# Fitting a minibinder to a Methylomonas DUF6985 domain

How can a small protein cover greasy side chains without stranding the polar groups beside them? This site on a DUF6985 domain-containing protein from an unclassified Methylomonas poses that problem: a helical patch rich in leucine, valine and aromatic residues adjoins loops bearing acids and a histidine. All structures and binding effects here are computed, so they may be mistaken.

Target sequence: MLEINQIRVDDDVLSSVINETFLSDSKKIDIFIEAERFDNIDAEVSRFLDAVNYFISHKEGIEKLVIDKAFEYYCDNVLTKKLLYEQVFEITIDPLSLAEEVGRLIRLVKIYIDLETDCPSNMGLSFDCYWDPEHGLGIKLRNLNECEIGGRYCFSIKSHE

Starting binder: NDEIEELLEEFLEFLEENKDKIESEEDKKEMRKLKRLAIDFIYNRPEGYEEFKRFFERFRAKN

Co-folded model of the target and the binder:
């Protein structure tokens, strides 16, 4: 569980790093966590802690959702454009027999937390992915059953327009 | 959106039909740019659309 003294507070950003296993990684990895600040540090720190500890406590459920949605995205959006991805990135794009195999193709790097809501499940997950090293994969989590998926930066949470 | 999907499908068909026919270094460079723009549209739907469309139409017309 994350403790308050592990949160870095800057003028514009709250940030932290956690060290966790995720998906098919057999060893712990550093996962960077960020949230844009608003003008209420006590509420912001509390929401940041709640969100990070939600992620840690529900990691297995989040992993299952991520696998399901990434597999669906891969089949519907990556495989259907196989020639394009292969030629641009000089890689091989293959079908997957099982949904969990997609877990070997992605790696969680960063989590974006929305401090404007008091909803700890509302976060953006940013992944490196095999099929697109430039755009990666992003999943905006609303809860354990509902999310949005796209490129890694489509779901970054910023307070500025 | 449906317009971007249709254009991407047209480009993928063009790519398959013409992958072995592009010989000049300038045309190879242009094709590489088109492929990159197509990938960018998948993630950033409106910003590069007119540039991709213009490049693709021009490239398709001469090839």
């Amino acid at each position: 569980m994350l403790e308050i003294n592990q949160i870095r507070v800057d003028d514009d950003v709250l940030s932290s790093v956690i060290n966790e296993t995720f998906l098919s990684d057999s060893k712990k990895i550093d996962i960077f966590i960020e949230a844009e600040r608003f003008d209420n540090i006590d509420a912001e720190v509390s929401r940041f802690l709640d969100a990070v500890n939600y992620f840690i406590s529900h990691k297995e459920g989040i992993e299952k959702l991520v696998i399901d949605k990434a597999f669906e995205y891969y089949c519907d959006n990556v495989l259907t454009k196989k020639l394009l991805y292969e030629q641009v990135f000089e890689i091989t794009i293959d079908p997957l027999s099982l949904a969990e195999e997609v877990g070997r193709l992605i790696r969680l790097v960063k989590i974006y937390i929305d401090l404007e809501t008091d909803c700890p499940s509302n976060m953006g997950l940013s992944f490196d992915c095999y099929w697109d090293p430039e755009h990666g994969l992003g999943i905006k989590l609303r809860n354990l059953n509902e999310c949005e998926i796209g490129g890694r930066y489509c779901f970054s949470i910023k307070s500025h327009e | 959106n449906d317009e971007i999907e249709e254009l991407l499908e047209e480009f993928l068909e063009f790519l398959e039909e013409n992958k072995d026919k592009i010989e000049s270094e300038e045309d190879k460079k242009e094709m590489r740019k088109l492929k990159r723009l197509a990938i960018d549209f998948i993630y950033n739907r409106p910003e590069g659309y007119e540039e991709f469309k213009r490049f693709f139409e021009r490239f398709r017309a001469k090839n």

The 63-residue binder meets the site with two helices. Each step mutates the parent sequence, the best design so far, and is compared with it. Mutations are always in the binder, and residues numbered above 63 are the target's.

## Step 1

What comes of glutamine in place of Ile42 and phenylalanine in place of Tyr43, both in helix 2?

Prediction: The modelled interface deteriorates. Gln42 trades contact with target Lys81 for hydrogen bonds to Tyr73 and Tyr85. Phe43, lacking a hydroxyl, loses the bonds to target Tyr85 and Asp132, and binder Leu15 leaves Leu83. The new bonds apparently fail to repay these losses.

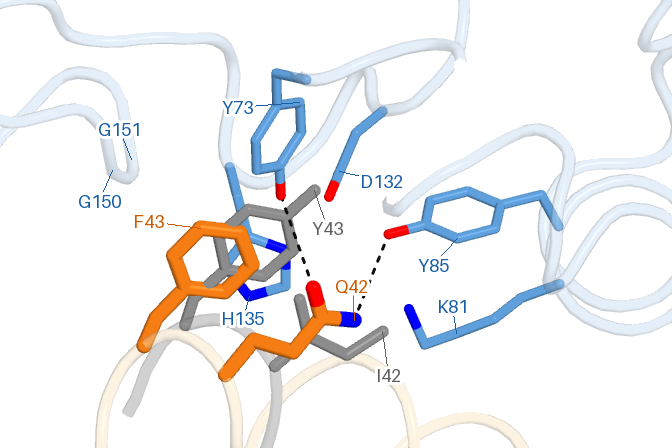
Gln42 and Phe43 near target Tyr73, Tyr85 and Asp132, with old side chains gray, new ones orange and target residues blue. Each close-up shows one of several predicted models, with close polar atoms joined by dashes; the discussion ignores those that don't recur across predictions.

## Step 2

How does the binder fare with tyrosine in place of Leu12 in helix 1 and histidine in place of loop residue Lys19?

Prediction: Affinity is expected to rise, and both mutations are kept. Leu12 touched target Lys81 and Leu84; Tyr12 lies against Lys81 and Leu83 and hydrogen-bonds to the Leu83 backbone. Lys19 only grazed Gln87, whereas His19 bonds to it and contacts Leu83. Binder Phe11 now reaches Leu84. Rings that both pack and bond seem to suit this patch, although binder Tyr43 loses its hydrogen bonds.

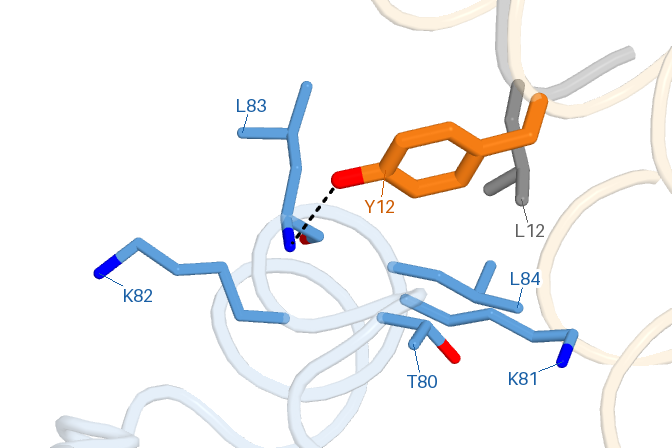
Tyrosine in place of Leu12, beside target Lys81, Leu83 and Leu84.

## Step 3

What about lysine in place of Arg36 and phenylalanine in place of Tyr43 in helix 2?

Prediction: The variant scores far below the parent sequence. Lys36 keeps contact with target Val88 but loses the salt bridge to Glu134. Phe43 touches more of the target than Tyr43 did, adding Tyr73 and Gly150, so suspicion falls on the missing bridge, which arginine's longer reach may allow.

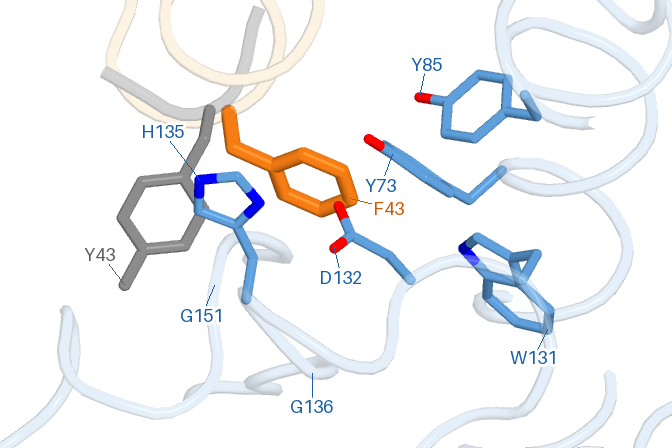
Phenylalanine in place of Tyr43, near target Tyr73, His135 and Gly151.

## Step 4

Suppose we put valine in place of His19, lysine in place of Arg36 and valine in place of Ile39?

Prediction: Predicted affinity falls sharply, and no reliable binding arrangement emerges. In the parent sequence, His19 bonds to target Gln87, Arg36 pairs with Glu134, and helix 2's Ile39 nestles among Leu84, Tyr85, Val88 and Phe89. Shortening all three may remove too much support.

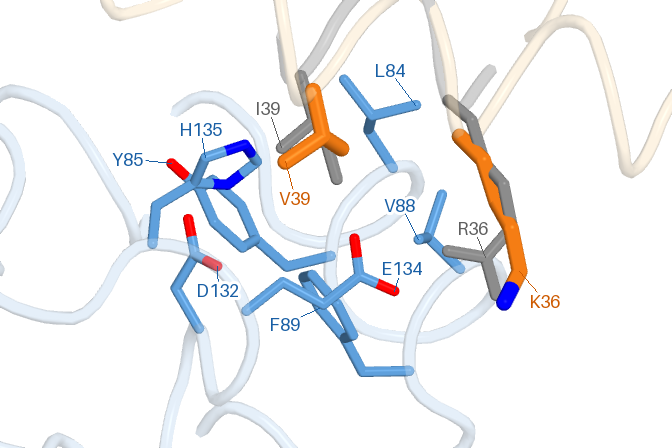
Val39 and Lys36 with target Leu84, Val88, Phe89 and Glu134.

## Step 5

What follows from tryptophan in place of Tyr12, phenylalanine in place of Leu15 and tyrosine in place of Lys35?

Prediction: These mutations are predicted to impair binding severely, leaving the binder's position uncertain. The original residues, drawn from both helices, surround target Leu83 and Leu84. Larger rings might crowd that ridge, but there are no dependable contacts to confirm it.

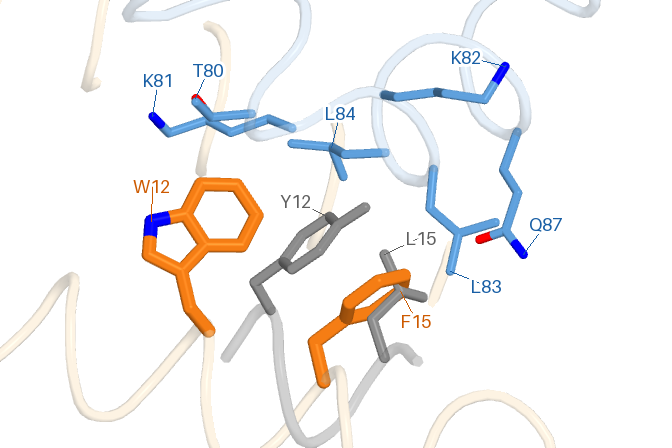
Trp12 and Phe15 around target Lys81, Leu83 and Leu84.

## Step 6

How does helix 2 respond to arginine in place of Lys35, asparagine in place of Asp40 and serine in place of Tyr43?

Prediction: The modelled interface improves, and all three are carried forward. Arg35 gives up a hydrogen bond to target Gln87 but adds contact with Val88. Asn40 preserves the bond to His135. Ser43 still touches His135, bonds to Asp132 and makes a backbone-to-backbone bond with Gly151, perhaps because a small residue lets the chains approach. Binder Arg45 also gains a bond to Asn77, so the credit cannot be assigned.

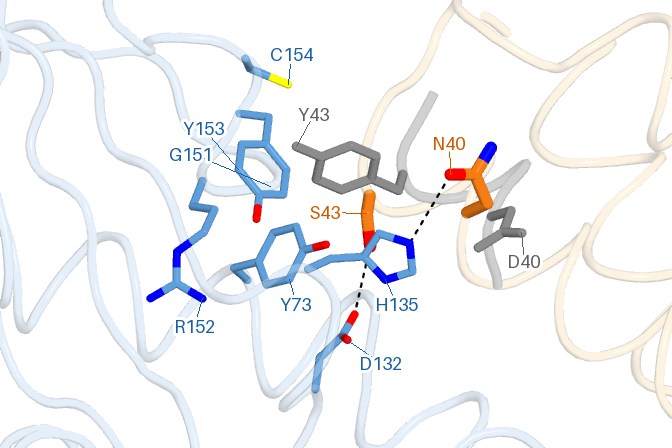
Ser43 and Asn40 near target Asp132, His135 and Gly151.

## Step 7

What happens with glutamine in place of Asn40 and tyrosine in place of loop residue Arg45?

Prediction: Modelled affinity drops steeply. The hydrogen bonds from Asn40 to target His135 and from Arg45 to Asn77 both vanish: Gln40 merely brushes His135, and Tyr45 finds no lasting partner. Glutamine retains the amide, so its extra length probably misplaces it.

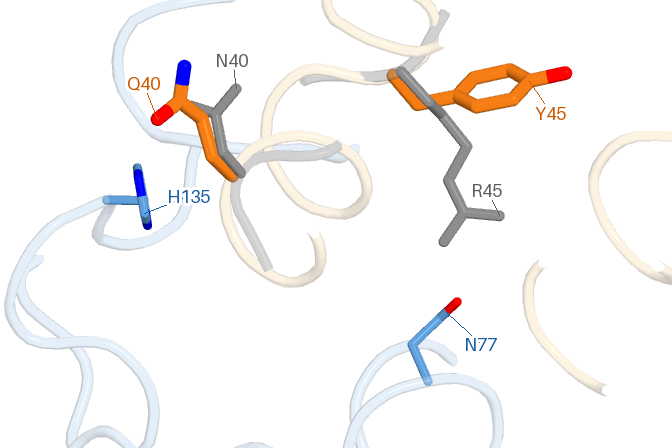
Gln40 and Tyr45 with target His135 and Asn77.

## Step 8

Where do asparagine in place of Leu8, phenylalanine in place of Tyr12 and lysine in place of Arg35 leave the design?

Prediction: It scores below the parent sequence. Asn8, in helix 1, abandons target Lys81, and Phe12 packs but cannot bond to the Leu83 backbone. Lys35 regains Gln87 as a hydrogen-bond partner and binder Glu9 pairs with Lys81, but these gains evidently fall short.

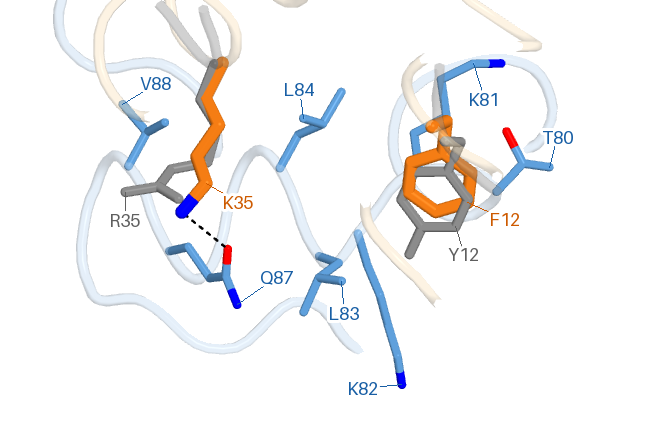
Phe12 and Lys35 along target Lys81, Leu83, Leu84 and Gln87.

## Step 9

What is the effect of lysine in place of Tyr12, tyrosine in place of His19 and glycine in place of Arg35?

Prediction: The modelled interface deteriorates badly. Lys12 loses tyrosine's packing and backbone bond, only skimming target Thr80. Tyr19 touches Leu83 and Gln87 without histidine's hydrogen bond. Gly35 leaves Leu84 and Val88 largely uncovered, and glycine may also loosen the helix.

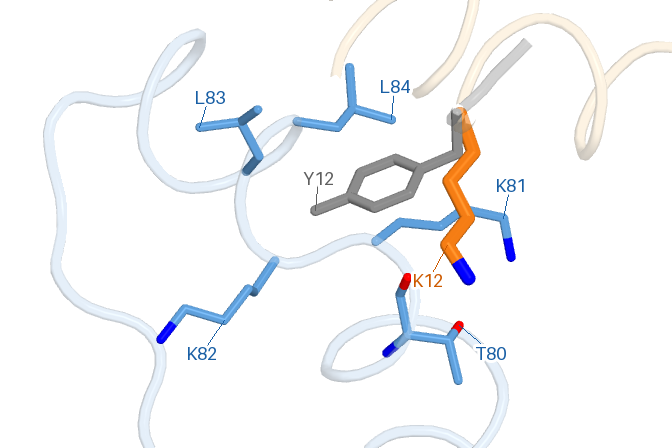
Lysine in place of Tyr12, near target Thr80, Lys81 and Leu83.

## Step 10

What if we try valine in place of Ile39 and phenylalanine in place of Ser43?

Prediction: Expected affinity falls a long way, and the complex cannot be modelled with confidence. Valine offers the target's hydrophobic cluster less carbon, while phenylalanine cannot reproduce serine's bond to Asp132. Either could be responsible.

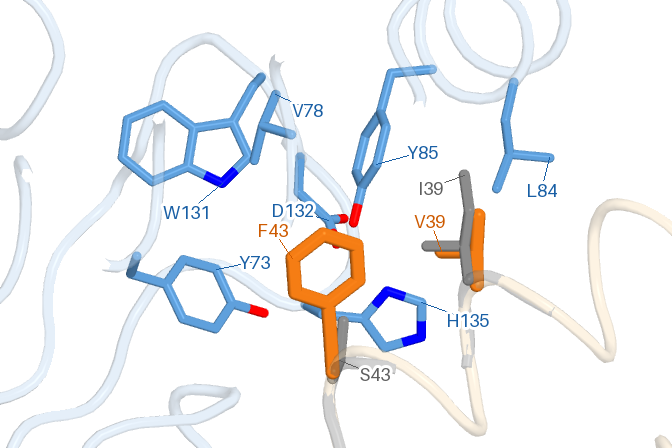
Phe43 and Val39, overlaid on the parent complex, near target Leu84, Tyr85, Asp132 and His135.

## Step 11

How about valine in place of Leu15 and threonine in place of Ile39?

Prediction: The pair is predicted to impair binding greatly, with no trustworthy placement of the binder. Both original residues contact target Leu84. Both replacements are smaller and less suited to helices, and threonine would bring a hydroxyl into greasy surroundings.

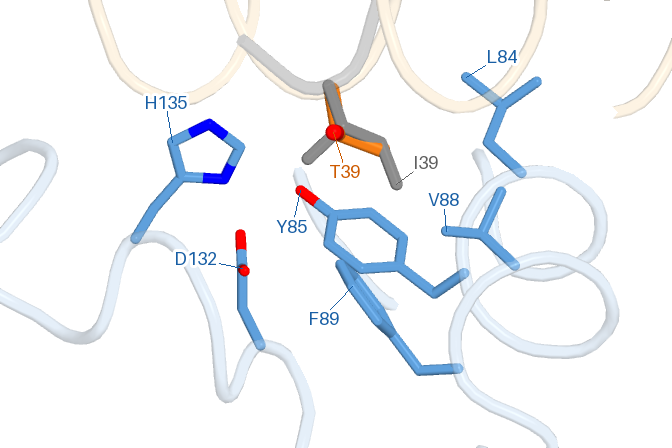
Threonine in place of Ile39, with target Leu84, Tyr85, Val88 and Phe89.

## Step 12

What do leucine in place of Phe11 and aspartate in place of Glu16 do in helix 1?

Prediction: This design scores well below the parent sequence. Leu11 still meets target Leu84, and Asp16 loses only a glancing contact with Leu83, which hardly explains the drop. However, binder Tyr12 loses its backbone bond and Leu15 leaves Leu83, suggesting that the helix sits differently.

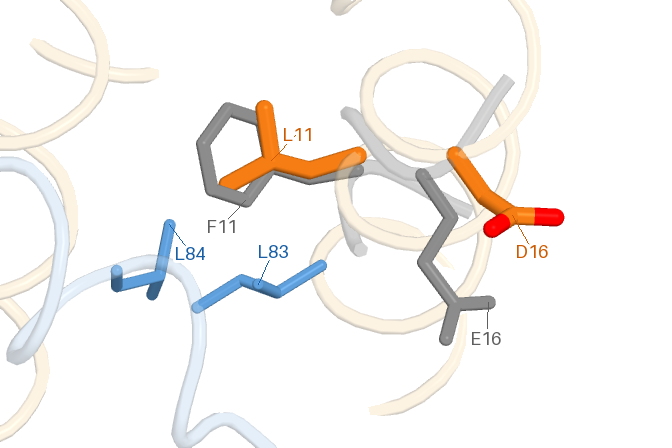
Leu11 and Asp16 with target Leu83 and Leu84.

## Step 13

What results from leucine in place of Glu16 and lysine in place of Arg35?

Prediction: Predicted affinity rises, giving a new parent sequence with both mutations. Leu16 rests against target Leu83, which glutamate scarcely reached, a plausible hydrophobic match. Lys35 keeps contact with Leu84 and Val88 and restores the hydrogen bond to Gln87. Binder Ile42 also gains contact with Asn77.

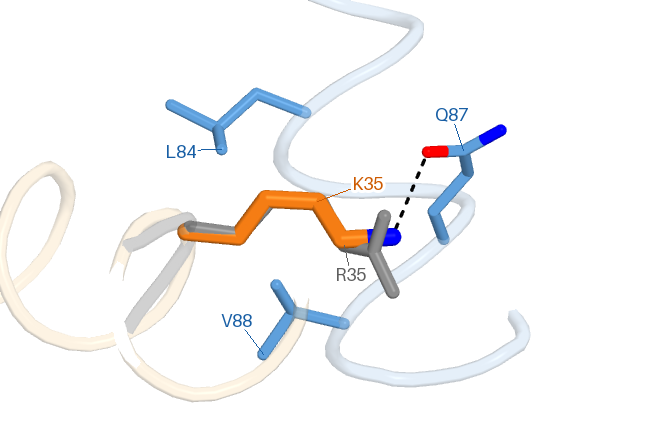
Lysine in place of Arg35, beside target Leu84, Gln87 and Val88.

## Step 14

How do lysine in place of Arg36 and alanine in place of Ile39 affect the complex?

Prediction: The modelled interface deteriorates markedly, and the binder shifts. Lys36 holds neither target Val88 nor Glu134, and Ala39 retains only Phe89 from isoleucine's cluster. Binder Tyr12 loses its backbone bonds too, hinting that these helix 2 residues help position helix 1.

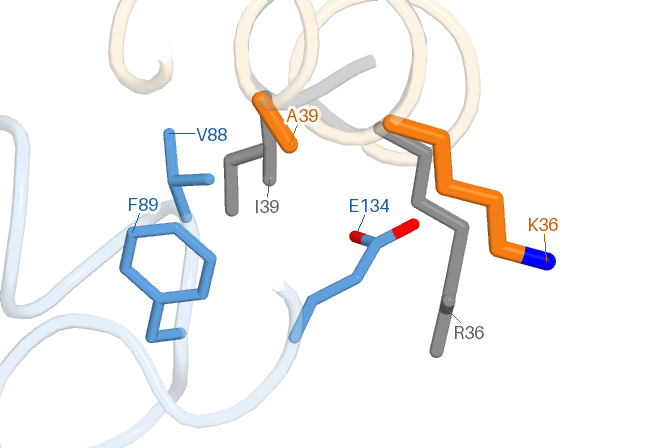
Ala39 and Lys36 near target Val88, Phe89 and Glu134, with the parent binder overlaid on the variant.

## Step 15

What would lysine in place of Leu16 and threonine in place of Ser43 bring?

Prediction: Computed affinity is essentially unchanged, and the parent sequence stays. Lys16 makes little contact with target Leu83, and Thr43 touches His135 without serine's bonds to Asp132 and Gly151. The contacts do not explain the tie, which cautions against calling those interactions essential.

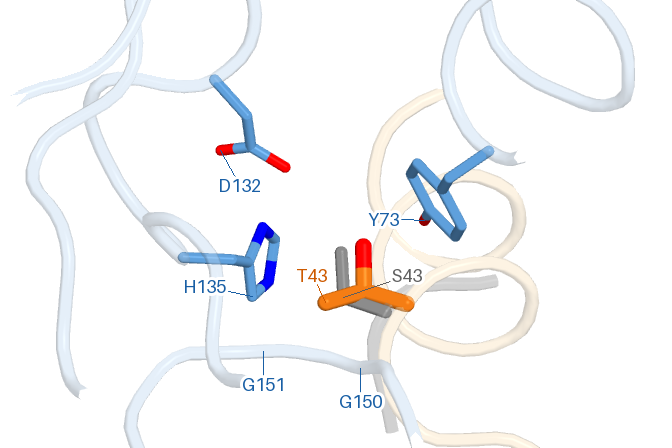
Threonine in place of Ser43, near target Asp132, His135 and Gly151.

## Step 16

What happens with leucine in place of Tyr12 and valine in place of His19?

Prediction: Modelled affinity falls substantially. Tyr12 spanned target Thr80, Lys81 and Leu83 and bonded to the backbone of Lys82 and Leu83; Leu12 keeps only Lys81. Val19 loses Leu83 and the bond to Gln87. Binder Arg45 also leaves Asn77 and lies near the like-charged Lys81. As step 2 suggested, hydrophobicity alone seems insufficient here.

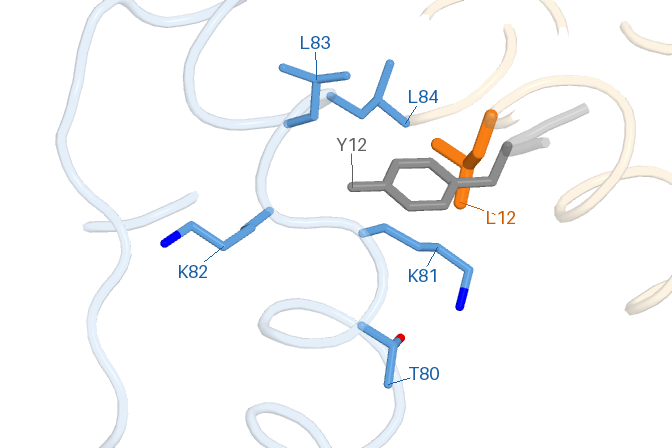
Leucine in place of Tyr12, beside target Thr80, Lys81, Lys82 and Leu83.

## Step 17

How does the binder take glutamate in place of Leu16 and glutamate in place of Arg45?

Prediction: The change is predicted to impair binding. Glu16 largely lets go of target Leu83, and Glu45 loses the bond to Asn77. Since step 15 tolerated lost packing at position 16, the cause may be the loss of Arg45 or the added negative charge.

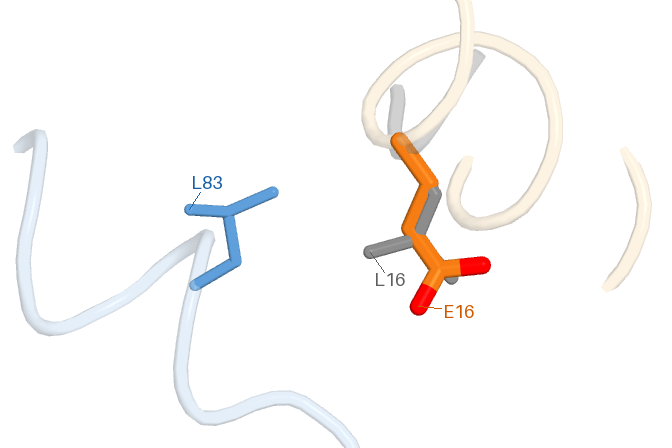
Glutamate in place of Leu16, near target Leu83.

## Step 18

What comes of glutamine in place of Tyr12, glutamine in place of loop residue Asp20 and valine in place of Ile39?

Prediction: The variant scores far below the parent sequence. Gln12 bonds to the backbone of target Thr80 and touches Lys81 but gives up Lys82 and Leu83, while binder His19 loses its bond to Gln87. Position 20 has no stable contact either way. Val39 keeps isoleucine's partners, so the visible damage lies mainly around position 12.

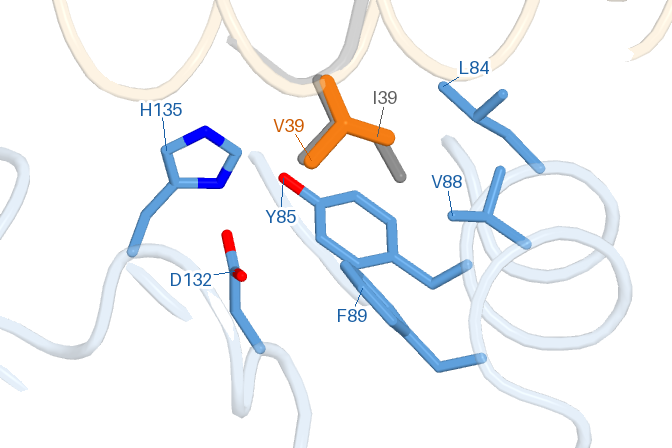
Valine in place of Ile39, among target Leu84, Tyr85, Val88 and Phe89.

## What this target wants

The best design comes from step 13. It scores far above the start, with a confidently predicted interface, and retains Tyr12, Leu16, His19, Asn40 and Ser43 as its mutations.

Final binder: NDEIEELLEEFYEFLLENHDKIESEEDKKEMRKLKRLAINFISNRPEGYEEFKRFFERFRAKN

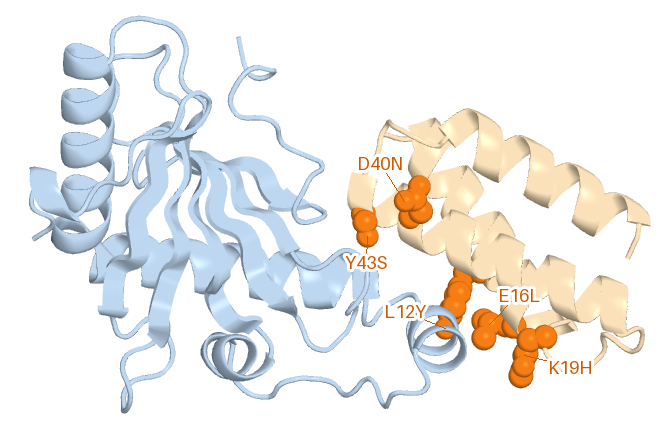
The whole final complex, with the target pale blue, the binder pale orange and side chains that differ from the start as orange spheres.

Mutations always came in groups, so preferences at single positions are inferences. The predictions favor a hydrophobic core: binder Ile39 among target Leu84, Tyr85, Val88 and Phe89, with Phe11, Leu15 and, less critically, Leu16 along Leu83 and Leu84.

Around it, they favor side chains that both pack and make polar contacts: Tyr12 against the target backbone at Lys82 and Leu83, His19 and Lys35 at Gln87, and Arg36 reaching Glu134. Arginine also serves at position 35. Toward the edge, they favor Asn40 at target His135, a small serine or threonine at position 43, and Arg45 at Asn77.

They argue against shrinking Ile39, replacing Tyr12 or His19, using lysine at 36 or phenylalanine at 43, and crowding the leucine ridge with several larger rings.